# A nanobody against a pyridoxamine 5'-phosphate oxidase family protein

What is the target? It is a pyridoxamine 5'-phosphate oxidase family protein from Georgenia, and the sequence shown may be one domain of it. The structures and the binding effects described here are all predictions; nothing was measured.

Target sequence: MDYDDGDRIKSLTELQCWELVESEDLARLAVSVDDRPDIFPVTYVSHGGKLYVRTTQGSKLLELAINNQVAVEIDKVQEDSATSVVMHGQARRLESEAEILAAEKLPLRTRRQITSPVYIEITPSDVNGRWFDFSPAEAG

What is the binder? It is a nanobody, numbered sequentially along the chain shown, as is the target. It serves as the first baseline, the design each mutant is compared with until a better one replaces it.

Starting nanobody: QVQLVESGGGLVRTGGSLRLSCAASGSSLSVYFMKWYRQAPGLQREWIATIYSNGYTAYASSVEGRFTGSRENEETVYLYLNNLEPEDTAVYYCEVLYDDEEPGYWGQGTQVTVSS

Predicted starting complex, target first:
């Protein structure tokens, strides 16, 4: 039997996409300013249907991402398969004291060098995912 | 060398309950999270729950309300499986991730079998 791409690449449901998002903690955050794309590897926490990232005041990520459209990619690679989710959304800086205090309770990964932390909230507008089968082809 | 051991699996009837435990040892680093996964034969590994060192917990929707994670100490967590159904039959795995270390460590798993 011939290899069939339809059997080896499948779309995820929205629920399956959010399972990946909630189960992982590393993402790639993409922005574009003046037709120049940039990608930042970030750690994040999913909470309330949104993603939260901690960064430093003055970071390039903060400068380029706030009040802007972003894309986020999250994946998990296993021996013979992978799952990947891409979402589009809007990034904003958290500015109110209540929002900052709430974000500080999230289990964002500790970084001992952050003296002026800033929190970015990403609100997704859409979420799409795919599952990939990398197992060897079989006759059958 | 880090060792991570799951235990508490077994055979139980539909509607029954089990308590799984996961214990890690062999590292001086602080734990960031301990996660639970399961894998049924022929299926890919499914995330179930994350228990963070600060007490925050997260659950997959398929088990929320039925399964509860708790933390006994920094390197030991439990997963309480309630209202079990045959579809919960799987090998249950634990992963530990320490601060400042990648990747995480996995145990060998504990079998849970739910009969009709």

Where does it sit? The site combines helix residues Glu19, Glu22, Ser23 and Lys105, strand residues including His47, Lys76 and Gln78, and two loops: one with Glu24 and Asp25, the other running from Leu106 to Arg112. It therefore offers acidic patches, a basic, arginine-rich loop and a proline, Pro107. In the starting model, CDR1 and CDR2 lie over Pro107 and the helices, while CDR3 meets Arg109.

## The three CDRs around Pro107 and Arg109

Should I prioritize Asn54Asp, Asp99Ile and Asp100Asn together when choosing which binders to make?

Result: No, deprioritize them; predicted binding falls. In the baseline, CDR2 Asn54 hydrogen-bonds to the backbone of the target's Lys105, and CDR3 Asp99 and Asp100 lightly touch its Arg109. The mutant has no reliable modelled pose, so its new contacts are unknown. Removing two negative charges near an arginine may contribute, but the three mutations are not separated.

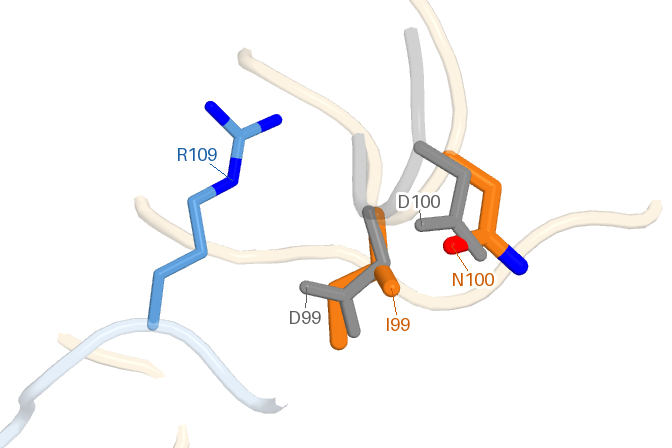
Asp100Asn and Asp99Ile, laid onto the earlier design's pose, with the target's Arg109; old side chains are gray, new ones orange and target residues blue. Only one of the repeated predictions is pictured each time, with dashes for its possible hydrogen bonds; only those that persist from model to model count as bonds in the text.

Is the binding of the nanobody to the target lower or higher after Tyr52Phe, Tyr56Phe and Leu97Phe?

Result: Lower, by prediction, so the baseline stands. CDR2 Tyr52 and Tyr56 both pack against the target's Pro107, and Tyr56 also hydrogen-bonds to its His47; CDR3 Leu97 packs on its Arg109. Phenylalanine keeps a ring but lacks the hydroxyl, so the His47 bond is probably lost. The model gives no dependable placement to confirm this.

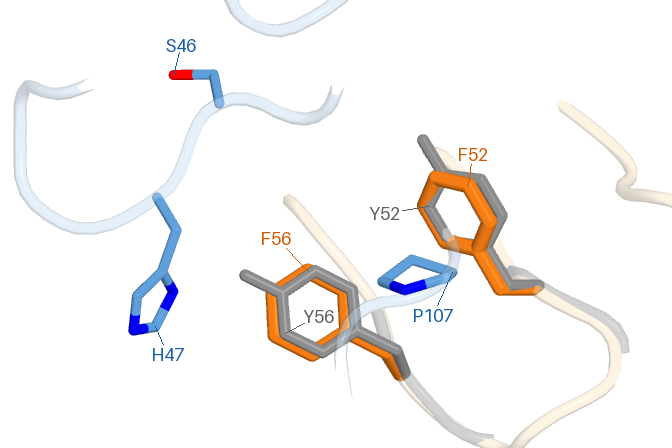
Tyr56Phe and Tyr52Phe, laid onto the earlier design's pose, near the target's Ser46, His47 and Pro107.

How do Tyr32Ala, Phe33Ala and Glu102Phe alter the way the nanobody recognises the target?

Result: Recognition is predicted to worsen, and the baseline is kept. CDR1 Tyr32 hydrogen-bonds to the backbone of the target's Pro107 and packs on Arg109, Phe33 only grazes Asp25, and CDR3 Glu102 forms a salt bridge with Arg109. Phenylalanine at 102 has no charge to offer that arginine, a likely cost. The mutant's own contacts cannot be read with confidence.

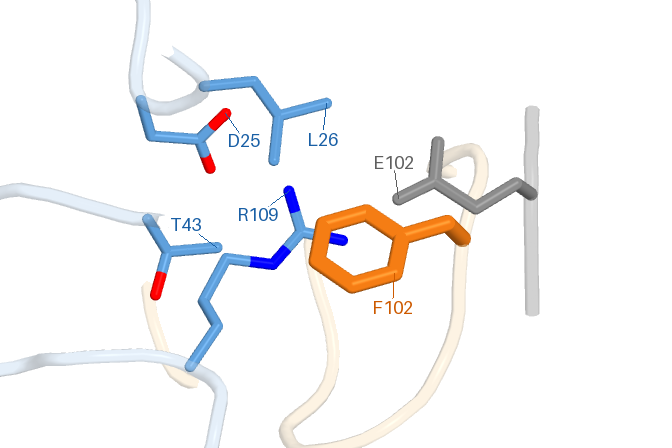
Glu102Phe, with the target's Asp25, Leu26, Thr43 and Arg109.

Should I prioritize Leu29Gly, Ser30Pro and Gly104Ser when choosing which binders to make?

Result: Yes, prioritize them; predicted binding rises, and all three carry forward into a new baseline. None of the original residues has a steady target contact. Afterwards CDR1 Pro30 packs on the target's Arg112, while the unchanged Asp99 gains hydrogen bonds to Thr110. The added contacts may help, but the mutations arrive together, and Gly29 and Ser104 still touch nothing steadily.

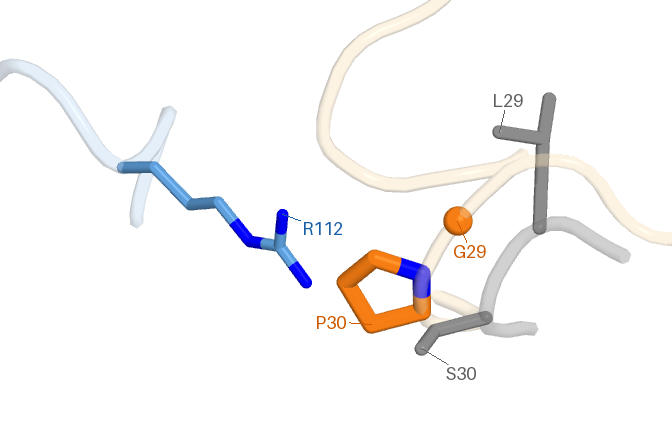
Ser30Pro and Leu29Gly, with the target's Arg112.

Is the binding lower or higher after Tyr32Asp, Leu97Glu and Asp99Asn?

Result: Much lower, by prediction; the baseline does not change. Here Tyr32 also packs on the target's Leu108, and Asp99 holds a salt bridge with Arg109 plus hydrogen bonds to Thr110 and to the backbone of Arg111. Asparagine is neutral, so it cannot replace that salt bridge, which plausibly hurts. The modelled pose is too uncertain to divide the loss among the mutations.

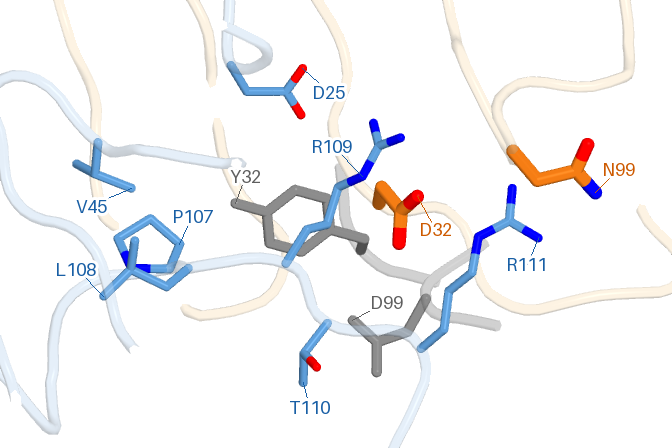
Tyr32Asp and Asp99Asn, near target residues including Pro107, Arg109 and Thr110.

## The CDR1 and CDR2 side chains, with CDR3 alongside

How do Pro30Glu, Lys35Ser and Tyr56Gly alter the way the nanobody recognises the target?

Result: Recognition is predicted to worsen greatly, so none is kept. The baseline's Pro30 packs on the target's Arg112, CDR1 Lys35 hydrogen-bonds to the backbone of Ser23, and Tyr56 reaches His47 and Pro107. Glycine has no side chain with which to replace Tyr56, a probable part of the loss. No trustworthy pose shows what the other two do.

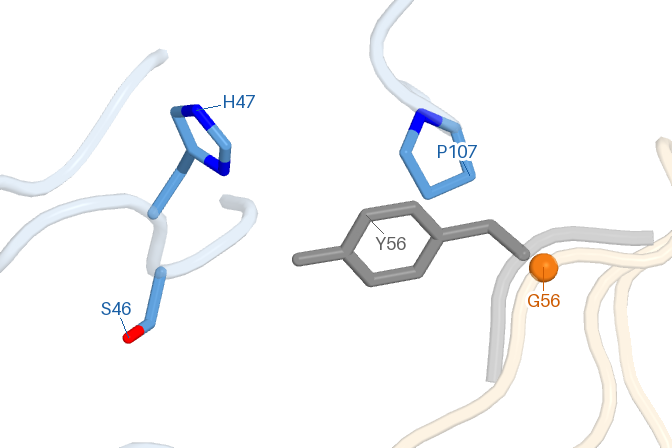
Tyr56Gly, laid onto the earlier design's pose, with the target's Ser46, His47 and Pro107.

Should I prioritize Tyr52Trp, Glu101Pro and Glu102Asp when choosing which binders to make?

Result: No, deprioritize them; predicted binding falls sharply and the baseline remains. Tyr52 packs on the target's Pro107, Glu101 hydrogen-bonds to Arg109 through its own backbone, and Glu102 forms salt bridges with Arg109 and Arg111. Rigid proline may disturb the backbone at 101. With no settled pose, the blame cannot be assigned.

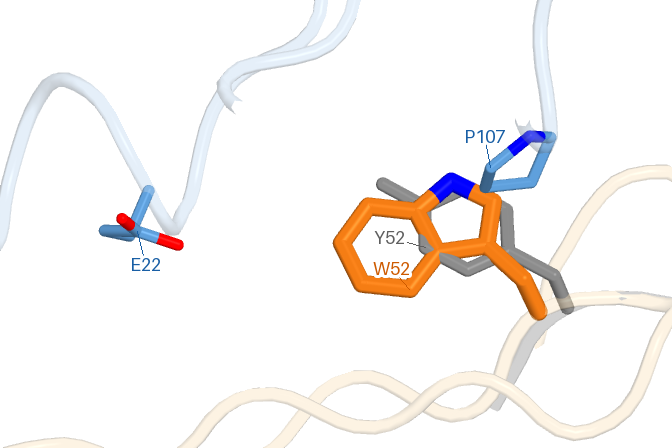
Tyr52Trp, with the target's Glu22 and Pro107.

Is the binding lower or higher after Tyr52Leu, Tyr98Ser and Asp99Asn?

Result: Much lower, by prediction, and the baseline is unchanged. Tyr52 loses its aromatic ring over the target's Pro107, and Asp99 loses the charge that pairs with Arg109; either could matter. Tyr98 bonds to Arg109 through its backbone, which serine could in principle also do. The mutant's actual contacts remain unresolved.

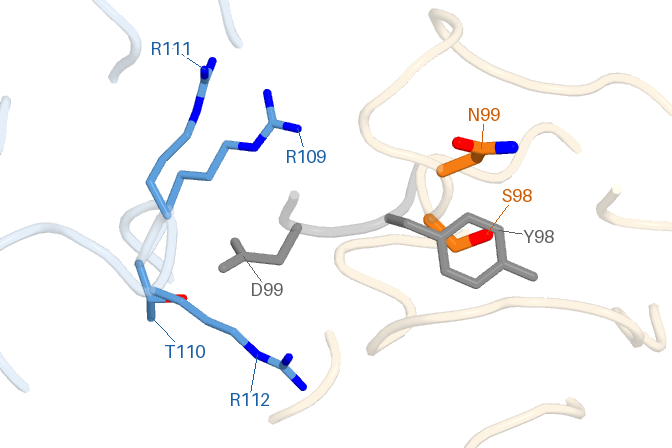
Asp99Asn and Tyr98Ser, laid onto the earlier design's pose, with the target's Arg109, Thr110, Arg111 and Arg112.

How does Tyr32Asp, on its own, alter the way the nanobody recognises the target?

Result: Recognition is predicted to worsen greatly, and Tyr32 stays. This mutant isolates a change seen earlier in a group. The tyrosine packs on the target's Leu108 and Arg109 and hydrogen-bonds to the backbone of Pro107. Aspartate might be expected to attract Arg109, yet it has no ring to pack, which probably costs more. Its pose is not modelled reliably.

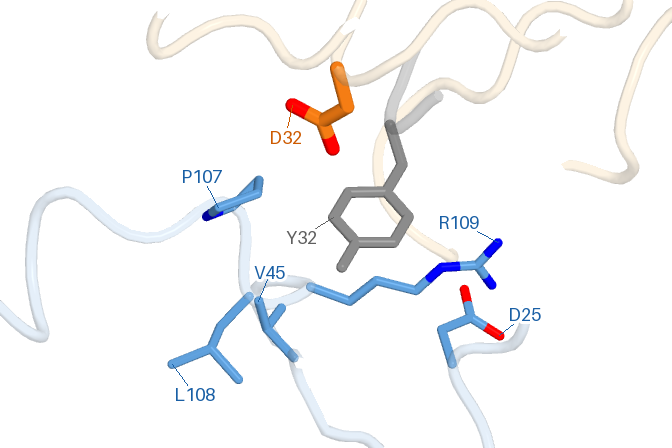
Tyr32Asp, near target residues including Pro107, Leu108 and Arg109.

Should I prioritize Tyr52Phe alone when choosing which binders to make?

Result: No, deprioritize it; predicted binding falls sharply and Tyr52 is retained. Its one listed contact is packing on the target's Pro107, which a phenylalanine ring could in principle supply. The contacts therefore don't explain the size of the drop. Only the hydroxyl is removed, but what it does here is unclear.

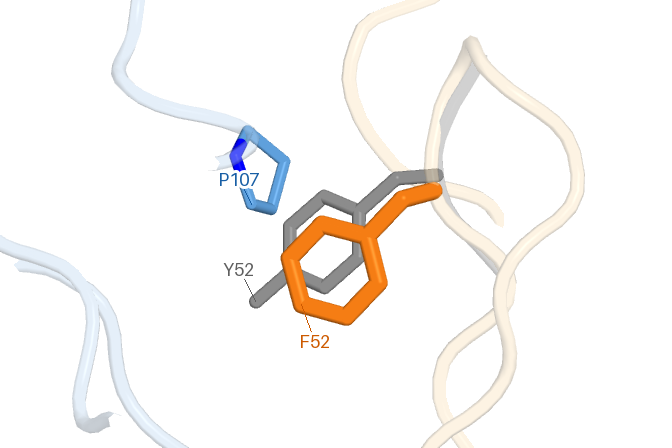
Tyr52Phe, laid onto the earlier design's pose, with the target's Pro107.

Is the binding lower or higher after Lys35Val, Tyr59His and Tyr98Trp?

Result: Much lower, by prediction; the baseline holds. Lys35 hydrogen-bonds to the backbone of the target's Ser23, Tyr59 only brushes Glu22, and Tyr98 bonds to Arg109 through its backbone. Valine's side chain cannot form a hydrogen bond, so losing the Ser23 contact is a likely factor. The uncertain pose leaves the other two mutations unjudged.

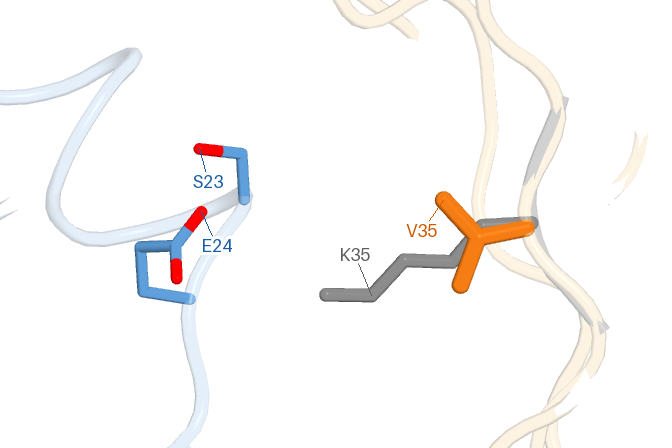
Lys35Val, laid onto the earlier design's pose, with the target's Ser23 and Glu24.

## CDR1 between Asp25 and Arg109, and its neighbours

How does Phe33Arg alter the way the nanobody recognises the target?

Result: Recognition is predicted to improve greatly, and Arg33 joins the baseline. The old phenylalanine barely meets the target's Asp25, whereas the arginine forms a salt bridge with it. The neighbouring Lys35 gains a salt bridge to the same aspartate. Opposite charges probably account for the gain, and as a single mutation it can take the credit.

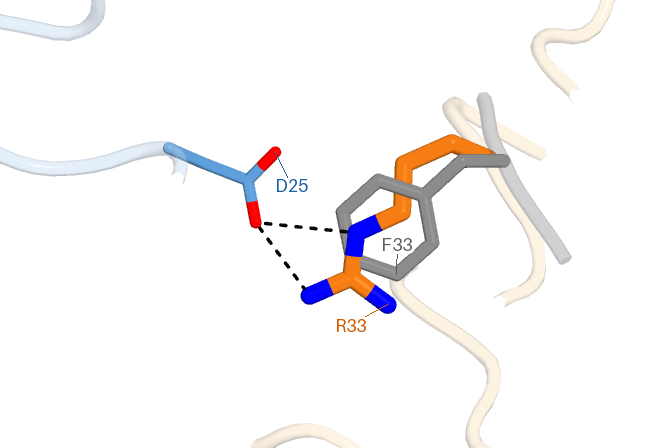
Phe33Arg, with the target's Asp25.

Should I prioritize Tyr59Phe, Leu97Met and Glu102Asp when choosing which binders to make?

Result: No, deprioritize them; predicted binding falls, and the baseline is kept. Every listed contact survives: position 59 still grazes the target's Glu22, 97 still packs on Arg109, and 102 still forms a salt bridge with Arg111. The contacts do not explain this loss, and nothing separates the three mutations.

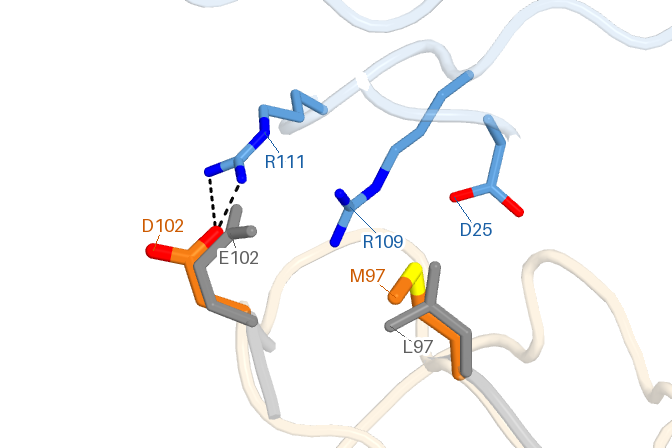
Glu102Asp and Leu97Met, with the target's Asp25, Arg109 and Arg111.

Is the binding lower or higher after Arg33Gly?

Result: Much lower, by prediction, so Arg33 remains. Glycine has no charge for the target's Asp25, and the salt bridge disappears. Lys35 loses its own bridge to Asp25, Arg45 its backbone bond to Gln78, and Trp47 its packing on Glu19. The missing positive charge is the likeliest cause, with effects that spread into the framework.

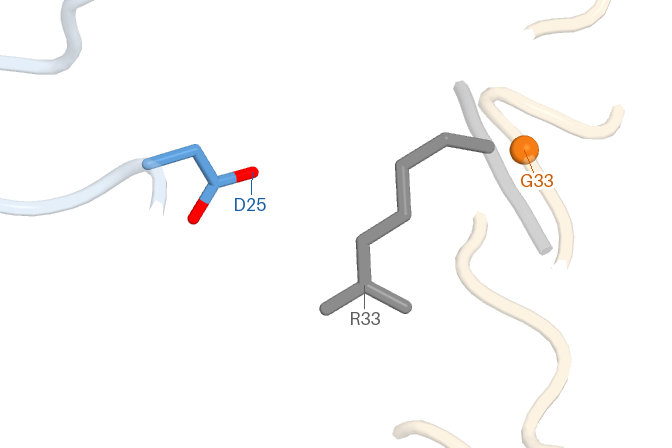
Arg33Gly, with the target's Asp25.

How do Arg33Tyr, Lys35Glu and Tyr59Trp alter the way the nanobody recognises the target?

Result: Recognition is predicted to worsen greatly; the baseline stands. Arg33 and Lys35 both form salt bridges with the target's Asp25, and Lys35 also bonds to the backbone of Ser23. Glutamate at 35 would put a negative charge near that aspartate, probably repelling it. The pose is unreliable, and the share of each mutation is unknown.

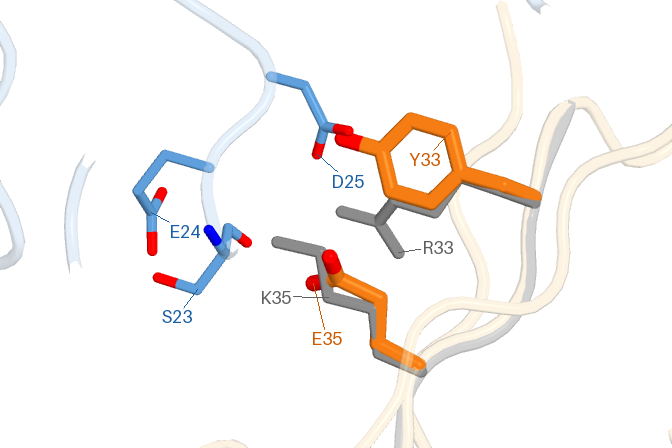
Lys35Glu and Arg33Tyr, laid onto the earlier design's pose, with the target's Ser23, Glu24 and Asp25.

Should I prioritize Tyr32Phe, Arg33Ala and Glu101Asp when choosing which binders to make?

Result: No, deprioritize them; predicted binding falls and the baseline is unchanged. Phe32 still packs on the target's Pro107, Leu108 and Arg109, but its hydrogen bond to Pro107 is gone. Ala33 touches nothing steadily, and Lys35 loses Asp25 and sits near the like-charged Lys76. Asp101 loses the backbone bond to Arg109. Lost charge pairing at Asp25 is a plausible reason, though not an isolated one.

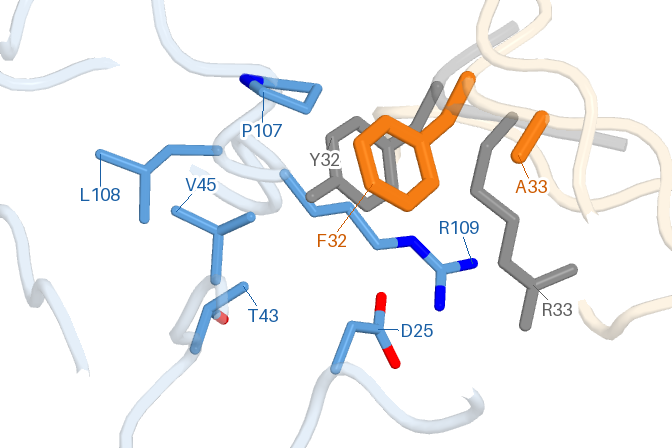
Tyr32Phe and Arg33Ala, near target residues including Asp25, Pro107 and Arg109.

Is the binding lower or higher after Ala58Thr, Leu97Glu and Tyr98Ile?

Result: Much lower, by prediction, and nothing is carried forward. Glu97 gains a salt bridge with the target's Arg109 but lies close to the like-charged Asp25, a possible penalty. Ile98 loses the backbone bond to Arg109, and Thr58 merely grazes Glu22. Arg33 picks up contacts with Ser23 and Asp25, while Lys35 loses its Asp25 bridge. The mutations cannot be ranked against each other.

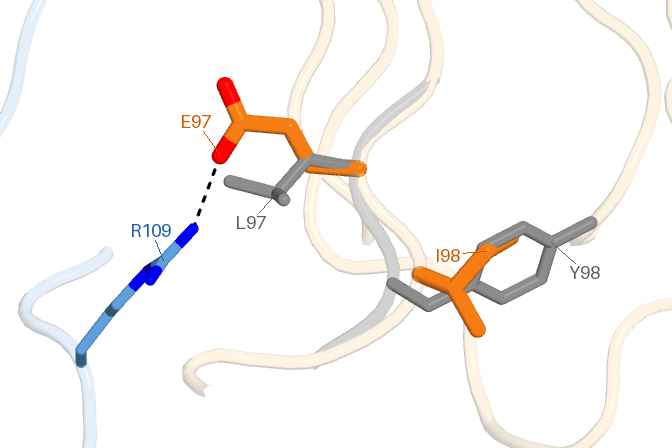
Leu97Glu and Tyr98Ile, with the old binder laid onto the new pose, near the target's Arg109.

How does Tyr32Leu alter the way the nanobody recognises the target?

Result: Recognition is predicted to worsen greatly, and Tyr32 is kept. Leucine still packs on the target's Arg109 but cannot make the tyrosine's hydrogen bond to the backbone of Pro107. As this is a single mutation, that lost bond is a reasonable explanation: greasy contact alone does not seem to be enough.

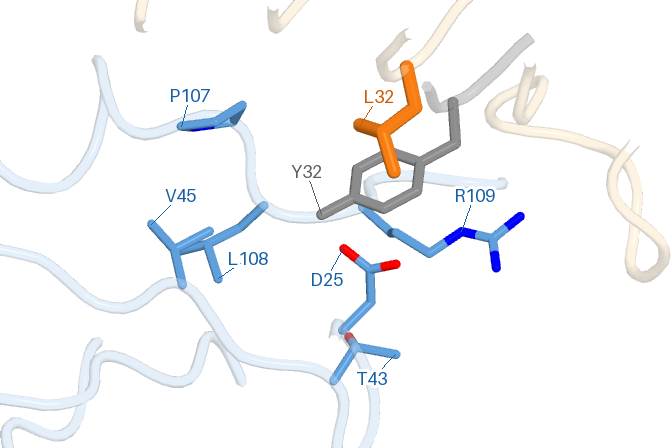
Tyr32Leu, near target residues including Pro107, Leu108 and Arg109.

Which design is best overall? It is the baseline carrying Leu29Gly, Ser30Pro, Phe33Arg and Gly104Ser, predicted to bind far better than the start.

Final nanobody: QVQLVESGGGLVRTGGSLRLSCAASGSSGPVYRMKWYRQAPGLQREWIATIYSNGYTAYASSVEGRFTGSRENEETVYLYLNNLEPEDTAVYYCEVLYDDEEPSYWGQGTQVTVSS

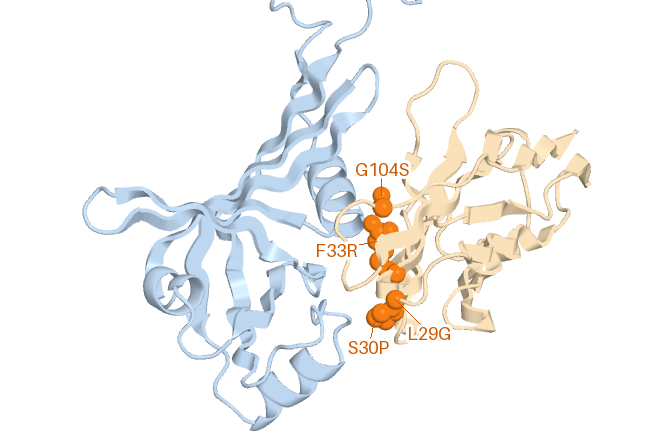
The whole final complex, with the target pale blue, the binder pale orange and the side chains that differ from the start shown as orange spheres.

## What this target wants from a binder

Which positions carry the interface? The clearest are those tested alone. At position 33, the predictions favor a positive charge facing the target's Asp25: arginine brings a large gain, and glycine a large loss. At 32, they favor tyrosine, which combines a ring over Arg109 with a hydrogen bond to the backbone of Pro107; aspartate and leucine each fall far short. At 52, they favor tyrosine over even phenylalanine, for reasons the contacts leave open.

What else seems worth keeping? Lys35, Tyr56 and the acidic CDR3 residues Asp99, Glu101 and Glu102 suit the target's Asp25, Pro107 and arginine-rich loop respectively. Every mutant changing them is predicted to be worse, but always in combination, so their individual weight is uncertain. The same caution applies to Leu97 and Tyr98, and to the benefit of Gly29, Pro30 and Ser104.

What should be avoided? The predictions speak against losing the positive charge opposite Asp25 and against trimming Tyr32 or Tyr52. Adding negative charge near Asp25, or removing it near Arg109 and Arg111, also looks unwise, though those cases are less cleanly isolated.